The target was a DUF6894 domain-containing protein from Methylobacterium: MPRFFIDSNDDEFHLRDEEGQEFPDAMAARDAAMMMLPDMAREKIPDGDSRRFCVTVRDQSGTTLYTADLILKGEWKHVGSPSR

The starting binder was a 123-residue nanobody: QVKLEESGGGSVQAGGSLRLSCAASGHIDDDVIYGWFRQVPGKEREGVARIRAIDGKTWYADSVRDRFTISQDNAKNTVYLQMNSLKLEDTAIYYCTLLQRKRGRGYIYYYVWGQGTQVTVSS

The predicted pose of the binder on its target:
Amino acid sequence: MPRFFIDSNDDEFHLRDEEGQEFPDAMAARDAAMMMLPDMAREKIPDGDSRRFCVTVRDQSGTTLYTADLILKGEWKHVGSPSR
Amino acid sequence: QVKLEESGGGSVQAGGSLRLSCAASGHIDDDVIYGWFRQVPGKEREGVARIRAIDGKTWYADSVRDRFTISQDNAKNTVYLQMNSLKLEDTAIYYCTLLQRKRGRGYIYYYVWGQGTQVTVSS
Repeated sequence: MPRFFIDSNDDEFHLRDEEGQEFPDAMAARDAAMMMLPDMAREKIPDGDSRRFCVTVRDQSGTTLYTADLILKGEWKHVGSPSR
Repeated sequence: QVKLEESGGGSVQAGGSLRLSCAASGHIDDDVIYGWFRQVPGKEREGVARIRAIDGKTWYADSVRDRFTISQDNAKNTVYLQMNSLKLEDTAIYYCTLLQRKRGRGYIYYYVWGQGTQVTVSS
């Protein structure tokens, strides 16, 4: 089975996967990467109003095959800051 | 330490049906994804069907949509593949899979694989 590398970024740390894992194809690697996003989000929310969680799948040659972002953008609307 | 064991494979004539079973043992998280992949000799494994254990949401490859049905029995940690209207091109080794978070390693997910079960469709 081919080897793929899944990098992650939670807007605080960028982690490059140096070890990799064997997957039957890129779709399986993409699914494994996508599963990381909810967990990363759960670890950091509700800390802050703006945050980007990103995963990247690379093949053994270093080519990026897939990227997925989960983006939080919160803002106060129609009312001033809650701590006046 | 998670183990998967497939059963139910065999030979069937085109147009027939088979039901595959996969029993999972060991520690299994609530939010895993069960799936079936298949492999024709000389080719890479390809995804056939998957089911998200926590809510039962399913996905199917286009080549099997409306002919195959994945289902689960979470009380038994068992997943099934009902294969109807079988075609010659469905002949393959079928592998059960489980996608689960690696314990103690950040957010890393990995596949556990069964040993495979042969399905042979003849005319």

The site was a largely helical surface running from target M27 to K44, mixing methionines and alanines with charged side chains, and bordered by a loop carrying Q21, F23 and P24. The nanobody met it through all three CDRs and part of its framework. Numbering is sequential along each chain and follows no antibody scheme. All structures and changes in binding were computed, and none was checked by measurement.

## Trial 1: Y109E

Y109E, in CDR3, was expected to weaken binding greatly. The tyrosine had lain against target A32, M35, M36 and D39, hydrogen bonding to D39 and, through the backbone, to Q21. The variant could not be placed reliably. Glutamate probably suffered both from lacking the ring and from bringing negative charge toward D39.

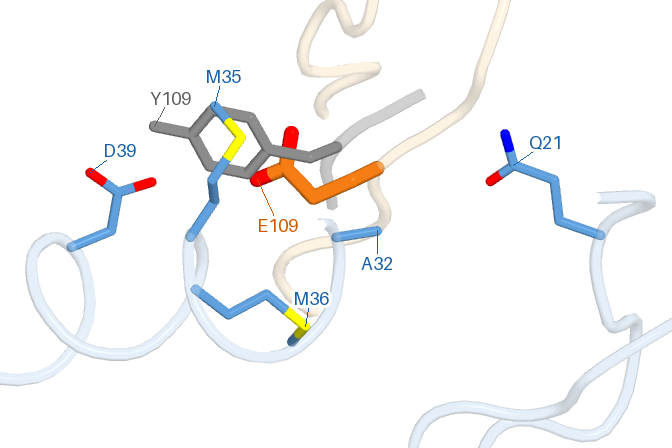
Y109E beside target Q21, A32, M35, M36 and D39, with the old side chain gray, the new one orange and the target's residues blue. Throughout, dashed lines are the polar contacts of just the one model drawn; the description keeps to bonds found in a majority of the models.

## Trial 2: D31K and R50K

With D31K in CDR1 and R50K in CDR2, predicted binding was far tighter than the starting design's. The binder's aspartate had only grazed target M35, whereas K31 hydrogen bonded to the M35 backbone and formed a salt bridge with target D39. K50 kept the arginine's salt bridge to target D31 without, in this model, crowding the like charge of target R30. Binder L99 also reached M35. Better charge matching was a plausible cause, though neither replacement was tested alone. The pair became the incumbent, the design to beat.

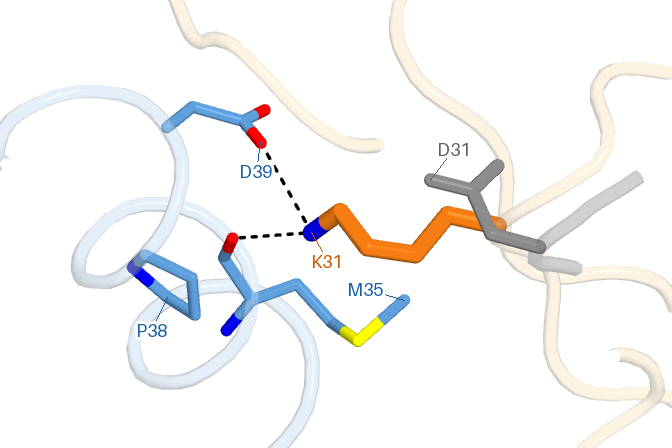
Binder D31K beside target M35, P38 and D39.

## Trial 3: R52M

Following R52M, the target was predicted to be bound better than by the incumbent. This CDR2 arginine had made no lasting contact, but methionine settled against target M35, while binder L99 lost its own contact there. A flexible, nonpolar side chain presumably suited that methionine better than a charged one did. R52M was carried forward.

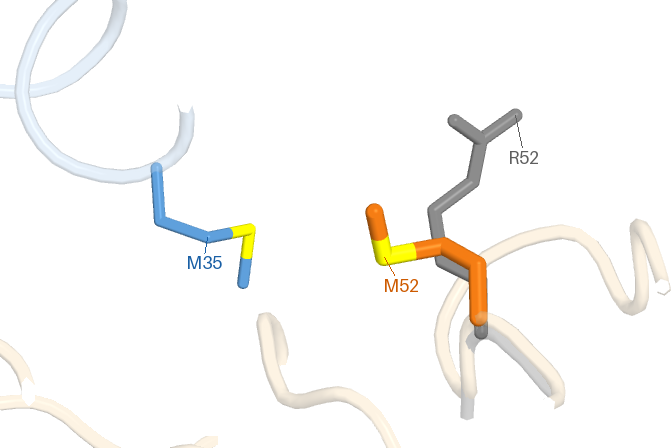
R52M beside target M35.

## Trial 4: I33V and Y107L

I33V in CDR1 with Y107L in CDR3 left computed binding about where it was. Valine still touched target M35, and leucine kept the tyrosine's contacts with target D39, M40 and E43, losing M36. Binder R105 gained a salt bridge to target E19, while binder R101 stopped packing against D39. Smaller hydrophobic residues seemed tolerable here, but the incumbent stayed.

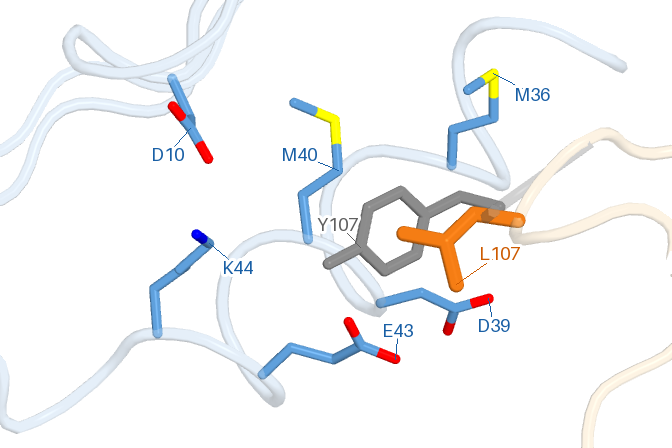
Y107L beside target M36, D39, M40, E43 and K44.

## Trial 5: K31D, I33L, D55T and Y111N

According to the prediction, K31D, I33L, D55T and Y111N together made the binder far worse at holding the target. Aspartate gave up K31's bonds and put like charge beside target D39. In CDR3, Y111 had covered target F23 and A28 and hydrogen bonded to the A28 backbone; asparagine kept only F23. L33 traded target M35 for target D31, and CDR2 position 55 stayed out of contact. New framework contacts with target M1 and P24 did not compensate. The charge reversal and the lost ring were the likeliest causes.

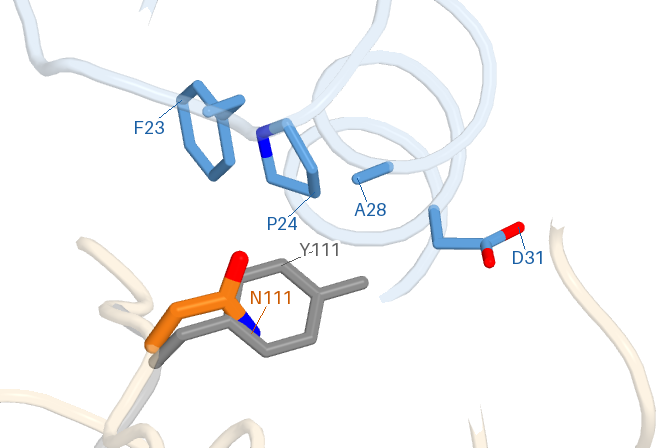
Y111N beside target F23, P24, A28 and D31.

## Trial 6: I33M and Y109R

The variant with I33M and Y109R looked, in the model, like a far worse binder than the incumbent. M33 touched target D31 as well as M35. Arginine formed a salt bridge with target D39 and retained M35 and Q21, but no longer covered A32 or M36. Binder K31 meanwhile lost its bonds to M35 and D39, perhaps through competition with the arginine. Complementary charge apparently could not substitute for the ring.

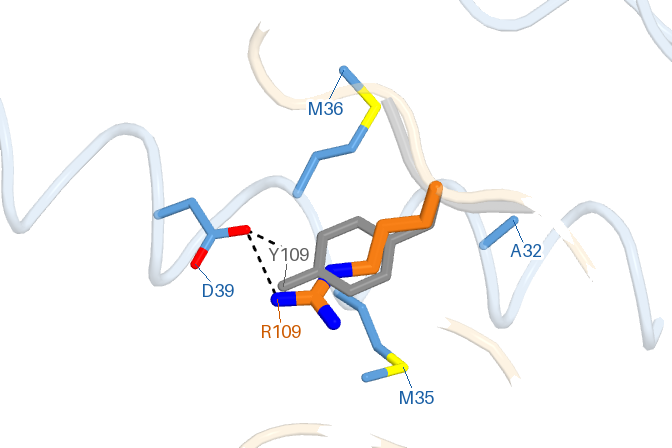
Y109R beside target A32, M35, M36 and D39.

## Trial 7: Y109S

Y109S was expected to weaken binding severely, and no trustworthy complex emerged. Serine keeps a hydroxyl but is too short to span target A32, M35 and M36 or to put that hydroxyl where tyrosine did. Since it is uncharged, repulsion was probably not the whole problem with glutamate.

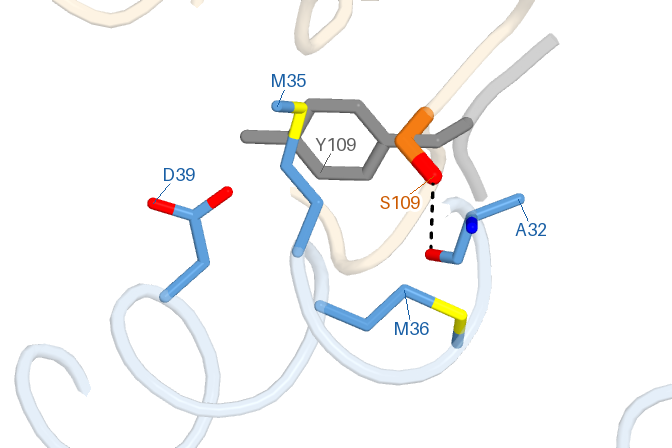
Y109S beside target A32, M35, M36 and D39.

## Trial 8: I33V, L99V, I108R and Y111W

For I33V, L99V, I108R and Y111W, the computed outcome was much looser binding, without a dependable pose. In CDR3, L99 had rested on target D31 and A32, while I108 only brushed target Q21. Valine may have fallen short at 99, or tryptophan may have fitted poorly by target F23 and A28, but the effects could not be separated.

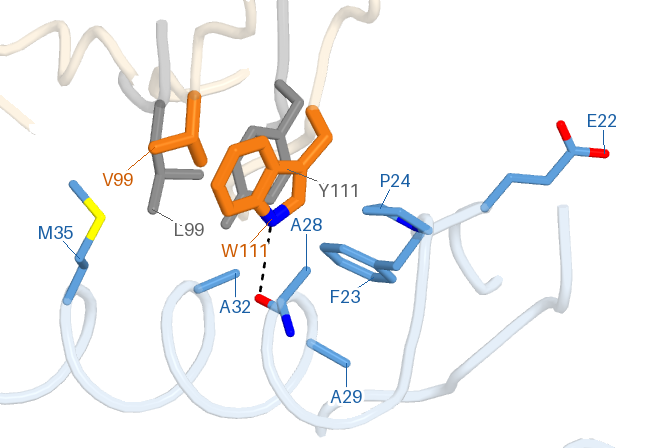
Y111W and L99V beside target F23, P24, A28, A32 and M35.

## Trial 9: I33V, Y109A, Y110Q and Y111I

After I33V, Y109A, Y110Q and Y111I, the target was predicted to be held far less well, and the binder's placement was uncertain. Y110 had hardly met target Q21, but its neighbors had covered the surface from target F23 to D39. Removing both of those rings probably mattered most.

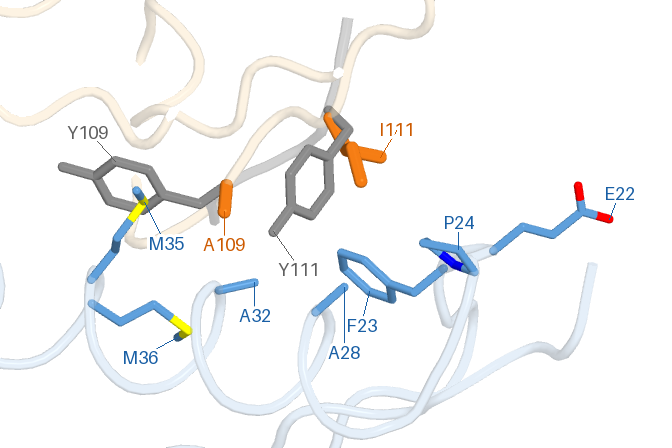
Y109A and Y111I beside target F23, A28, A32, M35 and M36.

## Trial 10: I33L, A53S, R105G and Y110T

The combination of I33L, A53S, R105G and Y110T improved predicted binding. Leucine added target D31 to the isoleucine's contact with M35, and binder L99 regained M35. Positions 53 in CDR2 and 105 in CDR3 made no stable contact before or after, and T110, like the tyrosine, just skimmed target Q21. Closer packing around M35 may have helped, but no single replacement could be credited. All four entered the incumbent.

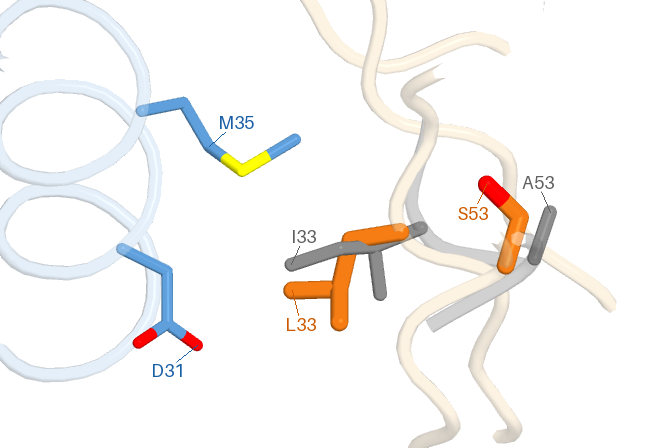
I33L and A53S, with target D31 and M35.

## Trial 11: L99H

By the prediction, L99H made the binder much worse at holding the target. Histidine kept leucine's contacts with target D31, A32 and M35 and hydrogen bonded to the target A28 backbone. However, binder Y111 lost its own bond to that backbone, and framework W113 left target P24. Other contacts appeared, including binder Y107 with target K44, yet the polar ring seemed to disturb its neighbors more than it contributed.

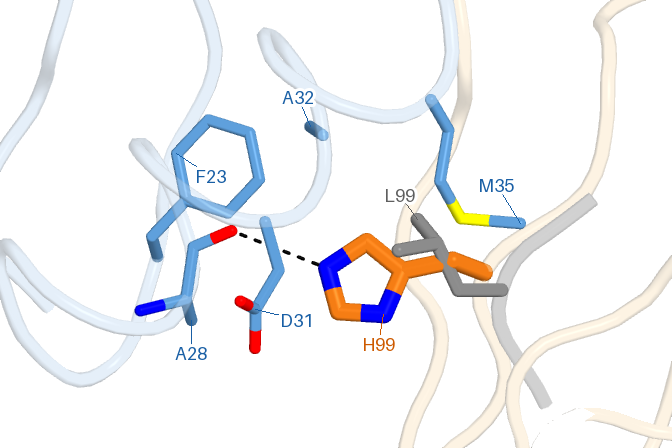
L99H beside target F23, A28, D31, A32 and M35.

## Trial 12: Y109N

The modelled Y109N variant looked like a worse binder than the incumbent. Asparagine retained only the contact with target M35, losing A32, M36 and the hydrogen bonds to D39 and Q21. The drop was milder than in earlier trials at this position, though from a different incumbent, and again suggested a need for tyrosine's broad face.

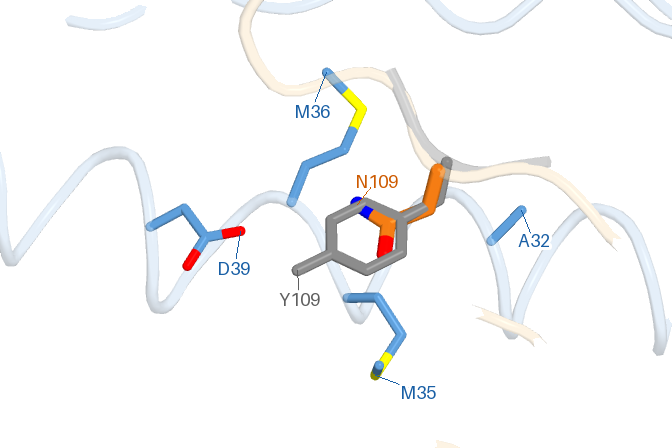
Y109N beside target A32, M35, M36 and D39.

## Trial 13: K31L, L33A, R101D and Y111T

K31L, L33A, R101D and Y111T were expected to weaken binding sharply, and gave no convincing pose. In the incumbent, K31 paired with target D39, and CDR3's R101 with both D39 and E43. The variant removed both positive charges, offered that acidic patch an aspartate, and shrank the packing residues at 33 and 111. Any of these changes could have contributed.

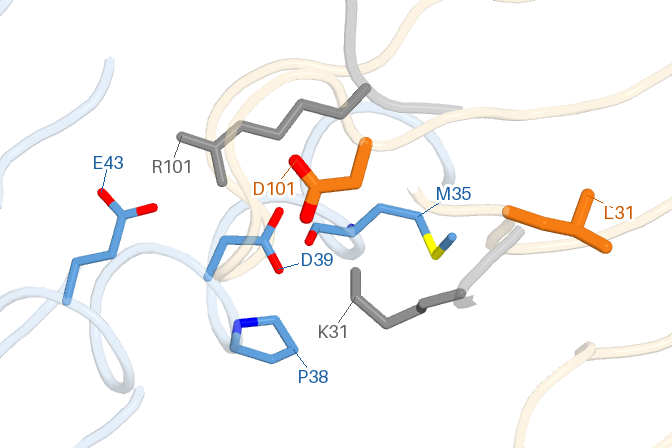
R101D and K31L, with the variant laid onto the earlier design's pose, beside target M35, P38, D39 and E43.

## Trial 14: L33M

With L33M, computed binding was on a par with the incumbent's. Methionine kept the contact with target M35 and lost that with target D31, suggesting that the latter mattered little. Leucine was retained.

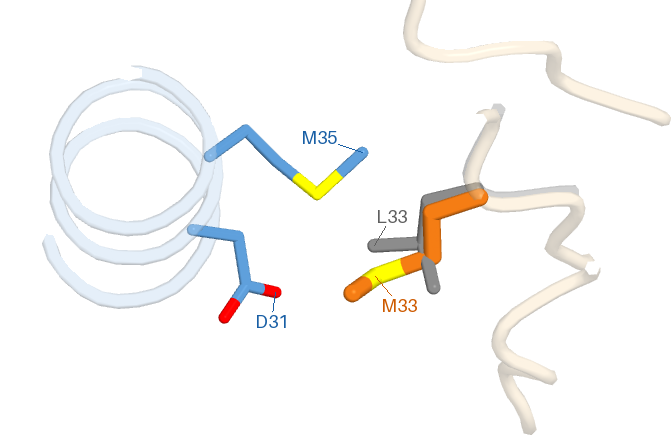
L33M beside target D31 and M35.

## Trial 15: K31R, V32F, L33F and Y111W

Following K31R, V32F, L33F and Y111W, predicted binding was far worse than the incumbent's. The new side chains offered little explanation. R31 preserved lysine's bonds and packed against target M35 and P38, F32 remained marginal, F33 kept M35 but lost target D31, and W111 added D31 to tyrosine's contacts. Elsewhere, binder T110 gained a hydrogen bond to target Q21, but binder M52 left M35, and binder R101 lost its packing on target D39 and its salt bridge to E43. The added bulk may have displaced them.

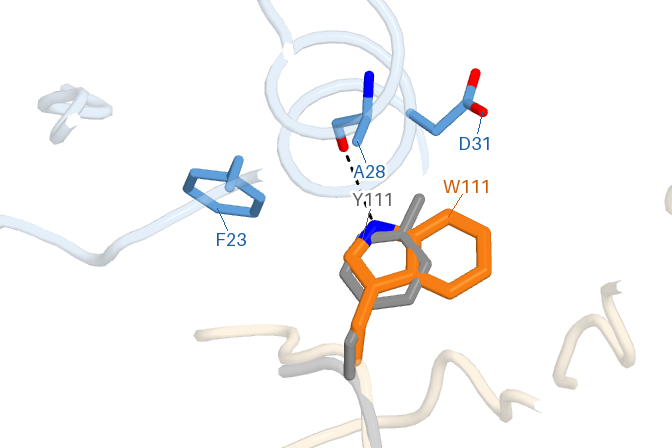
Y111W beside target F23, A28 and D31.

## Trial 16: K31Y, L33M, T110A and Y111D

Together, K31Y, L33M, T110A and Y111D greatly impaired predicted binding and left the pose unresolved. L33M had been neutral alone, and T110 scarcely reached target Q21. Suspicion therefore fell on losing K31's salt bridge to target D39 and on putting aspartate against nonpolar target F23 and A28.

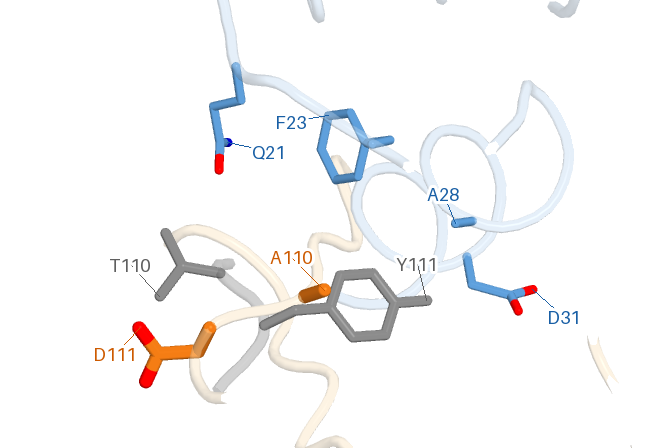
Y111D and T110A, with the variant laid onto the earlier design's pose, beside target Q21, F23, A28 and D31.

## What the target favored

The best design came from trial 10 and carried D31K, I33L, R50K, R52M, A53S, R105G and Y110T. It was predicted to bind far better than the start, with a confidently modelled interface.

Its sequence was: QVKLEESGGGSVQAGGSLRLSCAASGHIDDKVLYGWFRQVPGKEREGVAKIMSIDGKTWYADSVRDRFTISQDNAKNTVYLQMNSLKLEDTAIYYCTLLQRKRGGGYIYTYVWGQGTQVTVSS

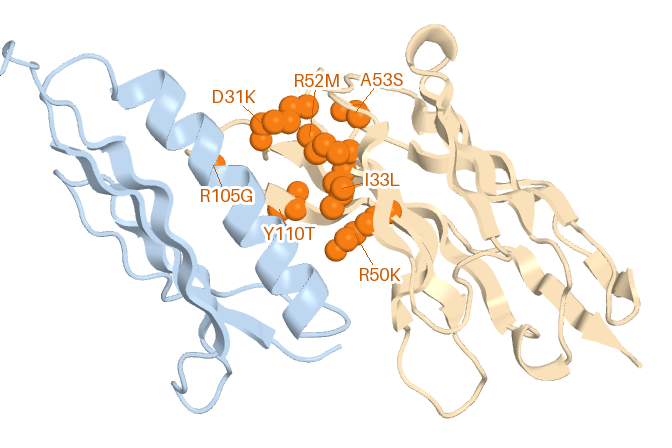
The whole final complex, with the target pale blue, the binder pale orange and side chains that differ from the start shown as orange spheres.

The predictions favored a hydrophobic center with matching charges around it. Binder Y109, spanning target A32, M35 and M36 and bonding to D39, was the clearest requirement, since every substitute tried fared worse. Tyrosine also seemed preferable at 111, over target F23 and A28, although it was never replaced alone. Target M35 favored medium-sized nonpolar partners: leucine or methionine at binder 33, methionine at 52 and leucine at 99. Binder Y107 covered target M40 and E43, where leucine seemed tolerable, and framework F37 and W113, neither of them varied, rested on target P24.

Positive charge suited the target's acids, with binder K31 and R101 facing D39 and E43, and binder K50 pairing with target D31, though it lay near target R30 in the final model. The predictions argued against acidic residues near target D39, loss of the ring at 109, a polar ring at 99, and enlarging several interface residues at once.